# Mutating a minibinder against an archaeal lipoate–protein ligase

The binder covered a patch of an archaeal lipoate–protein ligase where short strands and loops present aromatic side chains and exposed backbone, bordered by charged residues. All structures and all changes in affinity described here were estimated by computer, not measured.

Target sequence: MKNIKEVNGYSVGEIKASKYLRVVLRKKDDNVIEDIKIIGDFFAFPESAVDSLEDDLKGKTLEEALNIVEGYDVIFTGITKEDLKNAIKQAFKGGKNL

Starting binder, 83 residues: QPVSIRELLAEARAFLRENPGAASLFDTLREGVELLGGGVRTSLRVDPEDDETAARQARWYAILRENPGEITPEIRAEFAALQ

In silico complex, binder last:
């Protein structure tokens, strides 16, 4: 079951794999990530990697974001980089411009 | 309410007594115990505002992370035995 939330202009993409993954993002000008959070019920290694990834995704287009995720130095439990890319794409599709 | 790993374990046991069949809710906690007990520093990516389960996982993991020296082989075995 997916949950769709929109708060303060944020949109949500969700993927249920072996673990739960949710991407919440705010777009600028229909195609650029202004802010993003990557959450769910999984662990990520190294400890700071997802915070760093979130920062690096700011200011990026969807295509740029997907490329960054593909090459990022991070290990997840229960989700994959493909899951994350799909959740980001879903958030872009379901989101509104602000 | 719990401030130590022993209190966390007692809370988990009480929760399972009140919620038969809910052992899978502790899969993430058990994974966290093994990671931290093995010296692996990770972030748990959970939103405590999602629901009661998420809030509990966030609180439980915070206690584990704050008390890594208490994650002894005995404690790891007790968490693994949760049903």
């Amino acid at each position: 079951m997916k949950n769709i939330k929109e708060v303060n202009g944020y949109s949500v993409g969700e993927i249920k794999a072996s673990k739960y993954l949710r991407v919440v993002l705010r777009k600028k000008d229909d195609n650029v990530i202004e802010d993003i959070k990557i959450i769910g019920d999984f662990f990520a290694f190294p400890e700071s990697a997802v915070d760093s990834l979130e920062d690096d995704l700011k200011g990026k287009t969807l295509e740029e974001a997907l490329n960054i995720v593909e090459g990022y130095d991070v290990i997840f439990t229960g989700i994959t980089k493909e899951d994350l890319k799909n959740a980001i794409k879903q958030a872009f599709k379901g989101g509104k411009n602000l | 309410q719990p401030v130590s790993i022993r209190e966390l374990l007692a809370e988990a046991r009480a929760f399972l007594r009140e919620n038969p069949g809910a052992a899978s809710l502790f899969d993430t906690l058990r994974e966290g115990v093994e990671l931290l007990g093995g010296g692996v520093r990770t972030s748990l990516r959970v939103d405590p505002e999602d629901d009661e389960t998420a809030a509990r996982q966030a609180r439980w993991y915070a206690i584990l992370r704050e008390n890594p020296g208490e994650i002894t082989p005995e404690i790891r075995a007790e968490f693994a035995a949760l049903q």

The binder's long central loop ran along the target from Ile38 to Glu47, while its second and third helices met the target's Phe43. Each round altered the working design, the best one found up to that point, and was judged against it.

## The central loop

Round 1 tested L44F, at a binder leucine that rested against the target's Phe43. The mutation was predicted to be strongly deleterious, and no reliable complex emerged. Phenylalanine is also hydrophobic, but its broad, rigid ring may not have fitted the space that leucine occupied.

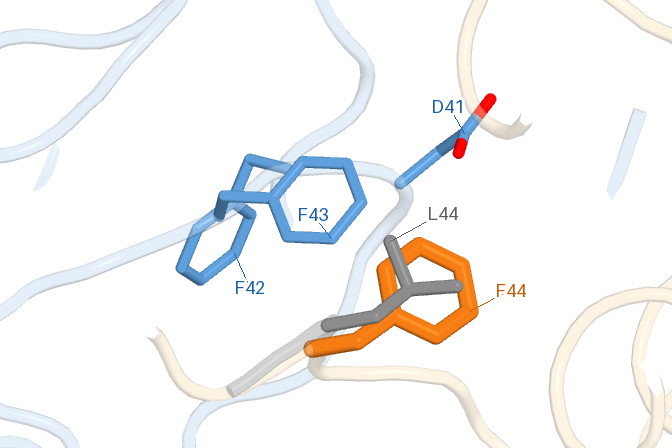
L44F is shown near the target's Asp41, Phe42 and Phe43, with the old side chain gray, the new one orange and target residues blue. Here and below, any dashes link polar atoms that lie close in one sampled model; only those that persist from model to model count as bonds in the text.

In round 2, V46I lengthened a binder residue whose backbone was hydrogen-bonded to that of the target's Gly40. The predicted effect was neutral, and valine stayed. Isoleucine only grazed Gly40; elsewhere, the binder's Ser43 gained contact with the target's Glu47, while its Arg41 lost a backbone hydrogen bond to that residue. The extra carbon apparently found little to do.

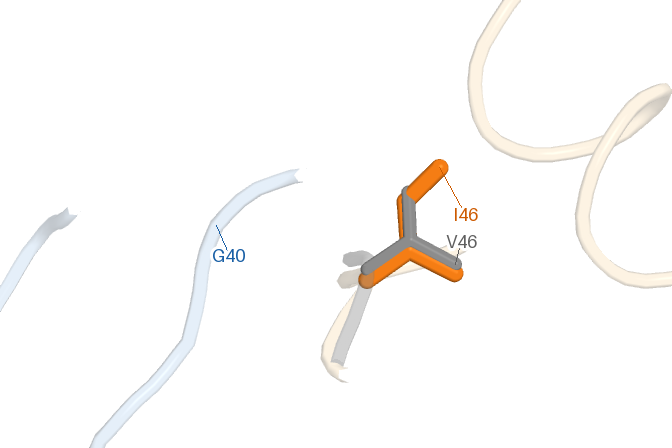
V46I is shown beside the target's Gly40.

Round 3 introduced R45V. The binder's Arg45 lay against the target's Ile39, Phe42 and Val50, hydrogen-bonded to the backbone of Ile38, and formed salt bridges with Asp51 and Glu54. Its own backbone paired with Gly40, Asp41 and Phe42. Predicted affinity was far lower with valine, and the binder could not be placed with confidence. A short, uncharged side chain presumably could not replace one that crossed a hydrophobic surface to reach the acids beyond.

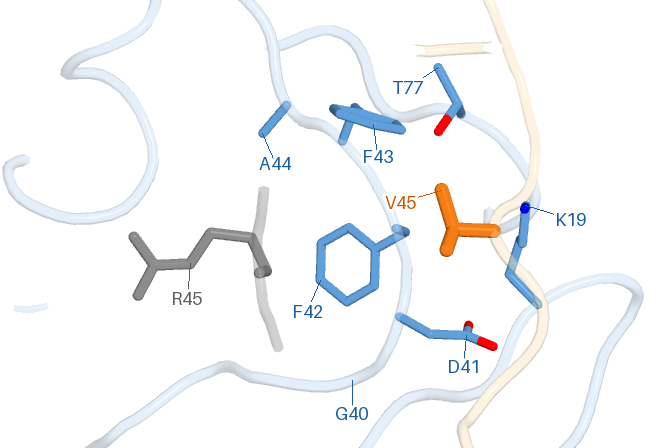
R45V, overlaid on the working design's pose, is shown with the target's Lys19, Gly40 through Ala44, and Thr77.

Round 4 made R45G, removing the same arginine's side chain altogether. This too was predicted to be severely deleterious, with no dependable binding mode. Glycine can still make backbone hydrogen bonds, so the two substitutions together suggested that the site needed arginine's reach and charge as well.

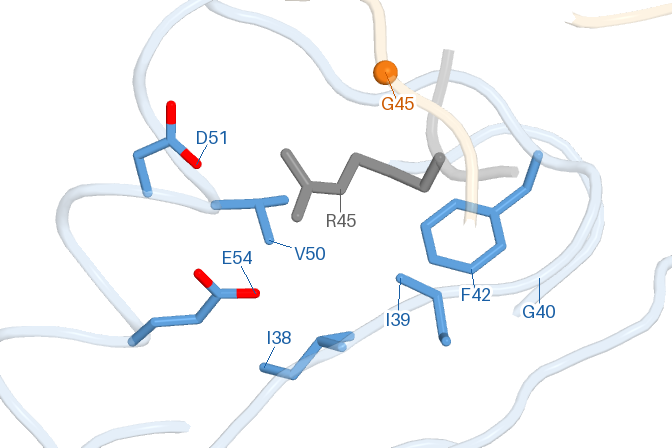
R45G, overlaid on the working design's pose, is shown with the target's Ile38, Ile39, Gly40, Phe42, Val50, Asp51 and Glu54.

## Around the target's Phe43

Round 5 brought T28V to the binder's second helix, where threonine hydrogen-bonded to the target's Lys19 and touched Phe43. The mutation was predicted to be beneficial and entered the working design. Valine kept the Phe43 contact without the hydrogen bond. The binder's Thr42 also gained contact with the target's Ala44, while its Asp47 lost a salt bridge to Arg22. Valine resembles threonine with a methyl in place of the hydroxyl, and a nonpolar surface beside the aromatic ring was probably worth more than the polar bond.

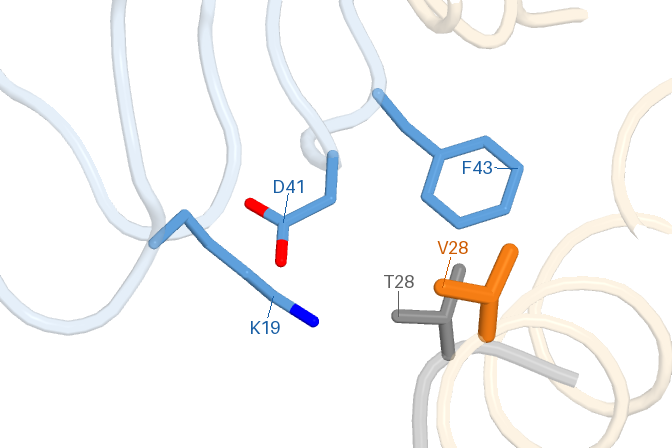
T28V is shown with the target's Lys19, Asp41 and Phe43.

Round 6 applied the same exchange in the loop with T42V, where the binder's threonine sat against the target's Phe43, Ala44 and Phe45. Predicted affinity rose, and the mutation was kept. Valine touched the same residues, although the binder's Arg45 lost contact with Ile39 and its Val46 lost the backbone bond to Gly40. The likely gain came from no longer burying a hydroxyl, which is costly to strip of water, among hydrophobic neighbors.

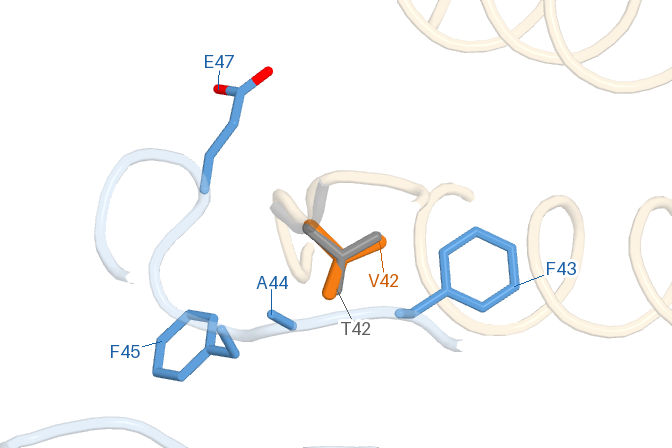
T42V is shown with the target's Phe43, Ala44, Phe45 and Glu47.

In round 7, L44A shortened the binder leucine that contacted the target's Phe43. The result was a large drop in predicted affinity and no credible complex. Alanine probably left a gap. Since both a larger and a smaller hydrophobic residue had fared badly, the position appeared to require a close match in size and shape.

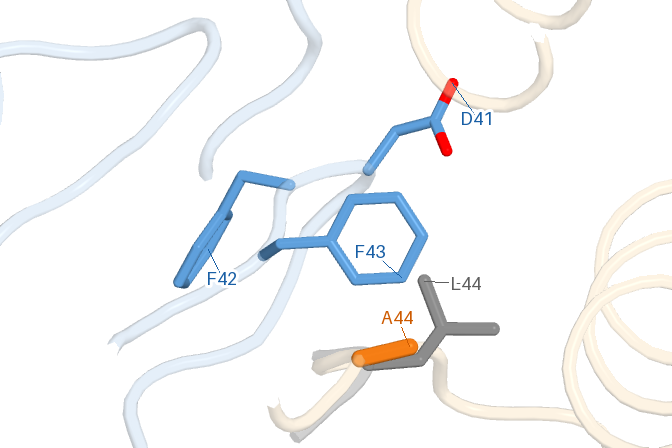
L44A is shown with the target's Asp41, Phe42 and Phe43.

## The edge at the target's Glu47

Round 8 combined R41D/E49W/D51E. The binder's Arg41 had lain against the target's Glu47, with both a salt bridge and a backbone hydrogen bond to it. The binder's Asp51 touched the target's Met1, which its Glu49 only brushed. The set was predicted to be strongly deleterious and gave no trustworthy arrangement. An aspartate facing Glu47 could have been repelled, but its effect could not be separated from those of the other mutations.

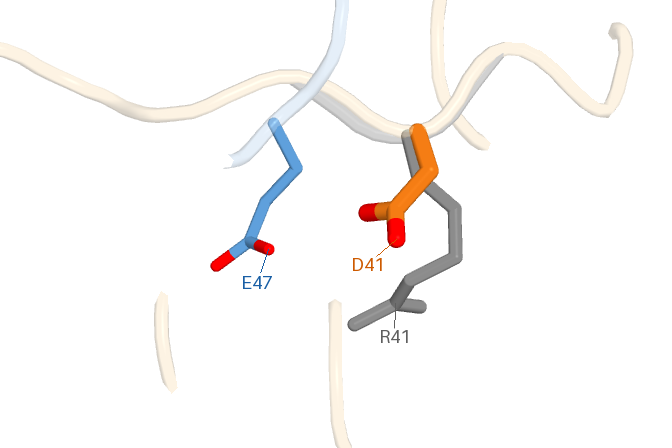
R41D is shown beside the target's Glu47.

Round 9 changed the arginine alone with R41F, replacing the residue paired with the target's Glu47. Predicted affinity was higher, and Phe41 joined the working design. The ring made only glancing contact with the target's Phe45, Pro46 and Glu47, but the binder's Arg45 regained Ile39 and its Val46 regained the backbone bond to Gly40. The loop may have settled better as a whole. The salt bridge was evidently dispensable, as exposed ones often are because water competes for both charges.

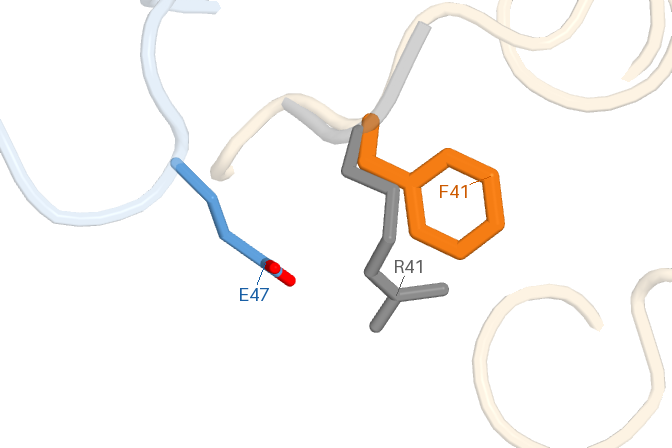
R41F is shown beside the target's Glu47.

## The third helix and neighboring loops

Round 10 placed Q57K in the binder's third helix, where glutamine had no persistent contact with the target. The mutation was predicted to be deleterious and was dropped. Lysine did form a salt bridge with the target's Asp41, but the binder's Glu31 lost its bridge to Lys19 and Arg45 lost contact with Ile39. The new pair seemed to cost more in established contacts than it returned.

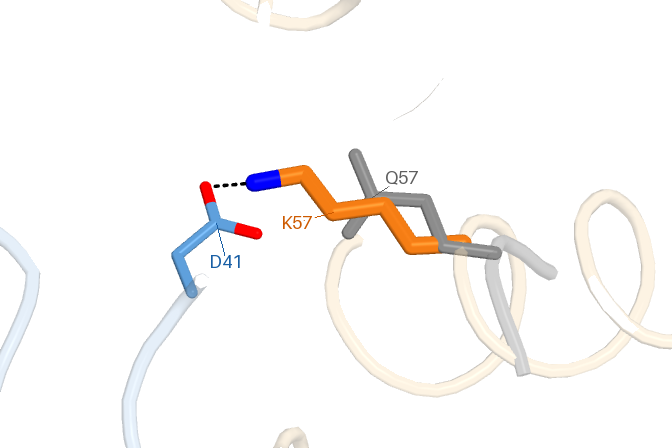
Q57K is shown with the target's Asp41.

Round 11 tried V42A/D47S/R65W. The binder's Val42 had nestled against the target's Phe43, Ala44 and Phe45, its Asp47 touched Ile39, and its Arg65 formed a salt bridge with Glu47. Predicted affinity fell sharply, and the model found no convincing placement. Reduced hydrophobic packing, the lost charge pair or tryptophan's bulk could each have contributed.

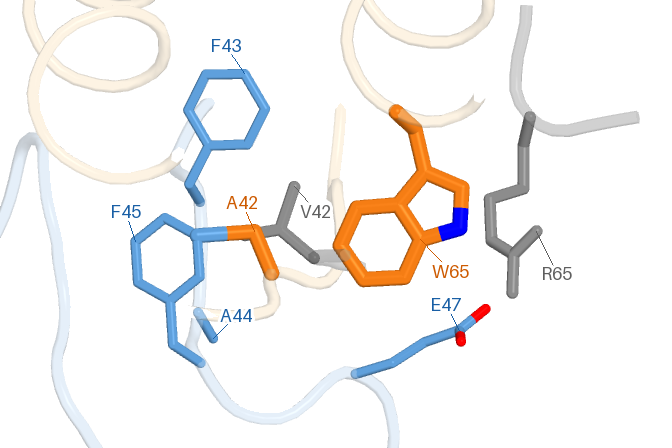
V42A and R65W are shown with the target's Phe43, Ala44, Phe45 and Glu47.

In round 12, Y61F removed the hydroxyl from a binder tyrosine that leaned on the target's Phe43. Predicted affinity was lower, so tyrosine remained. Phenylalanine still touched Phe43, and the contacts did not explain the loss. Removing a hydroxyl near this ring was therefore no general recipe for improvement.

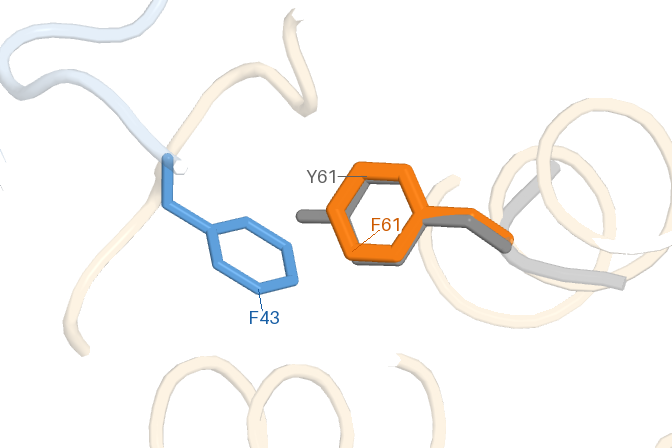
Y61F is shown with the target's Phe43.

Round 13 joined F41R/D47E/Y61V. The binder's Phe41 had skimmed the target's Phe45, Pro46 and Glu47, its Asp47 contacted Ile39, and its Tyr61 contacted Phe43. The combination was predicted to be highly deleterious, leaving the binding mode uncertain. It reversed an earlier gain, lengthened an acid and removed an aromatic ring, and the blame could not be assigned to any one change.

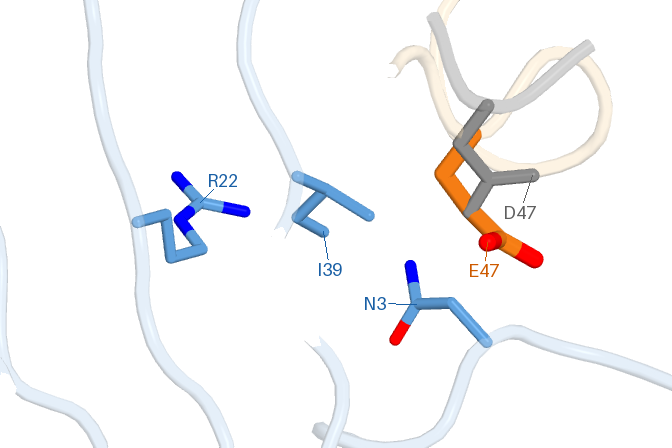
D47E is shown with the target's Asn3, Arg22 and Ile39.

Round 14 examined P68A, at a binder loop proline with no lasting target contact. The mutation was predicted to be neutral and was not adopted. Alanine also stayed clear of the target, and proline's rigidity apparently mattered little here.

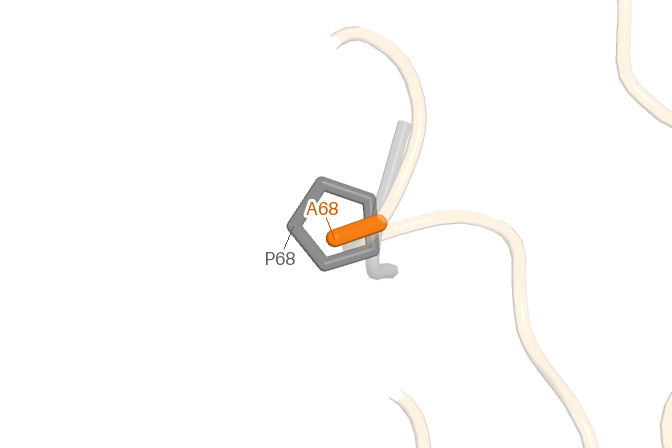
P68A is shown with no target residue close enough to draw.

## The helices and the target's Lys19

Round 15 introduced D27E/T53E/I63V, the first in the binder's second helix and the others in its third. None of the old residues touched the target consistently. Together the mutations were predicted to be beneficial, and all were carried forward. The longer Glu27 reached the target's Lys19 to form a salt bridge, while Glu53 and Val63 made no regular target contact. The binder's Arg45 lost its hydrogen bond to the backbone of Ile38. The new bridge might have helped, but so might glutamate's greater preference for helices compared with aspartate or threonine.

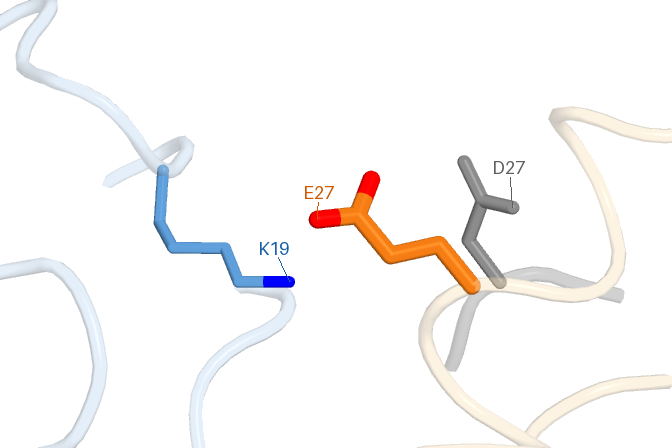
D27E is shown with the target's Lys19.

Round 16 made L35V/L44N/D47S. Both binder leucines had rested on the target's Phe43, and the binder's Asp47 on Ile39. Predicted affinity was much lower, with no well-defined complex. A polar asparagine at position 44 was a plausible cause, given that site's earlier sensitivity, although the other mutations were never tested alone.

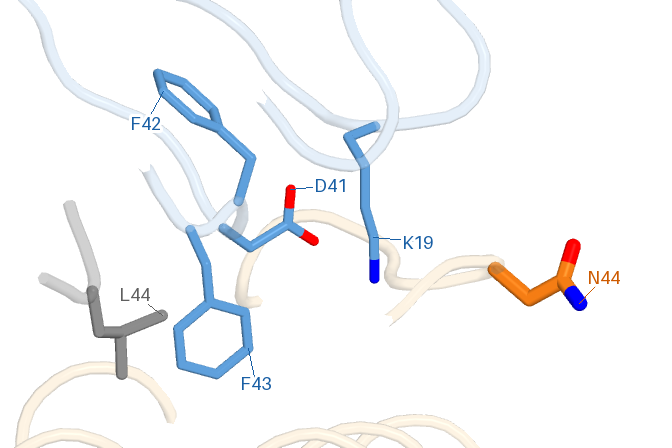
L44N, overlaid on the working design's pose, is shown with the target's Lys19, Asp41, Phe42 and Phe43.

In round 17, E27N replaced the binder glutamate that paired with the target's Lys19. The predicted effect was neutral, and glutamate was retained. Asparagine had no stable target contact, while the binder's Glu31 gained a hydrogen bond to Thr77. Either that bond compensated or the bridge had contributed little, so the gain in round 15 could not safely be credited to the bridge.

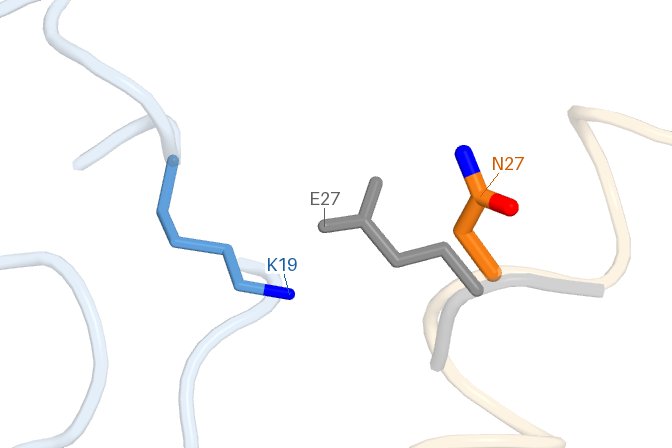
E27N is shown with the target's Lys19.

## The interface as a whole

The best design was the one from round 15, carrying D27E/T28V/R41F/T42V/T53E/I63V. Its predicted affinity was far higher than that of the starting binder, and its interface was modelled with confidence.

Final binder: QPVSIRELLAEARAFLRENPGAASLFEVLREGVELLGGGVFVSLRVDPEDDEEAARQARWYAVLRENPGEITPEIRAEFAALQ

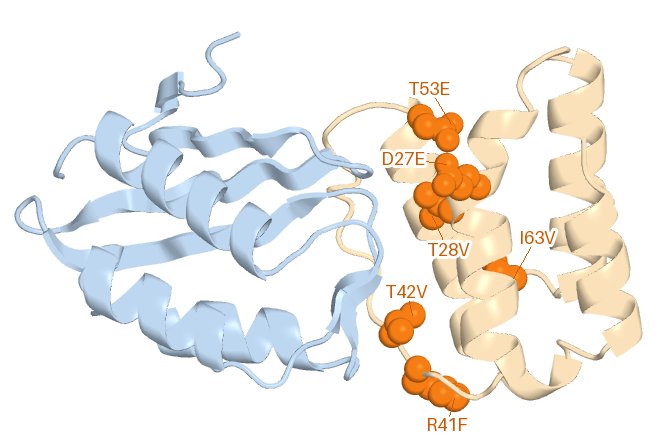
The final complex is shown with the target pale blue, the binder pale orange and side chains that differ from the start as orange spheres.

The predictions favored a close hydrophobic fit around the target's Phe43, provided by the binder's Val28, Leu35, Val42, Leu44 and Tyr61. Valine was preferred to threonine at positions 28 and 42, whereas position 61 did better with tyrosine than phenylalanine. Position 44 favored leucine over both a larger ring and a small methyl.

They also favored a loop that paired with the target's backbone through binder positions 41, 43, 45 and 46. Arginine at 45 appeared to be the anchor, long enough to cross the target's Ile39, Phe42 and Val50 and positively charged to meet Asp51 and Glu54.

At the rim, the binder's Glu27 and Glu31 paired with the target's Lys19, Asp50 with Arg22, and Arg65 with Glu47, but a salt bridge was no guarantee of higher predicted affinity. Position 41 preferred phenylalanine to arginine, and position 27 tolerated asparagine. The predictions argued against shortening Arg45, resizing Leu44, or adding a charge pair, as with Lys57, at the expense of existing contacts.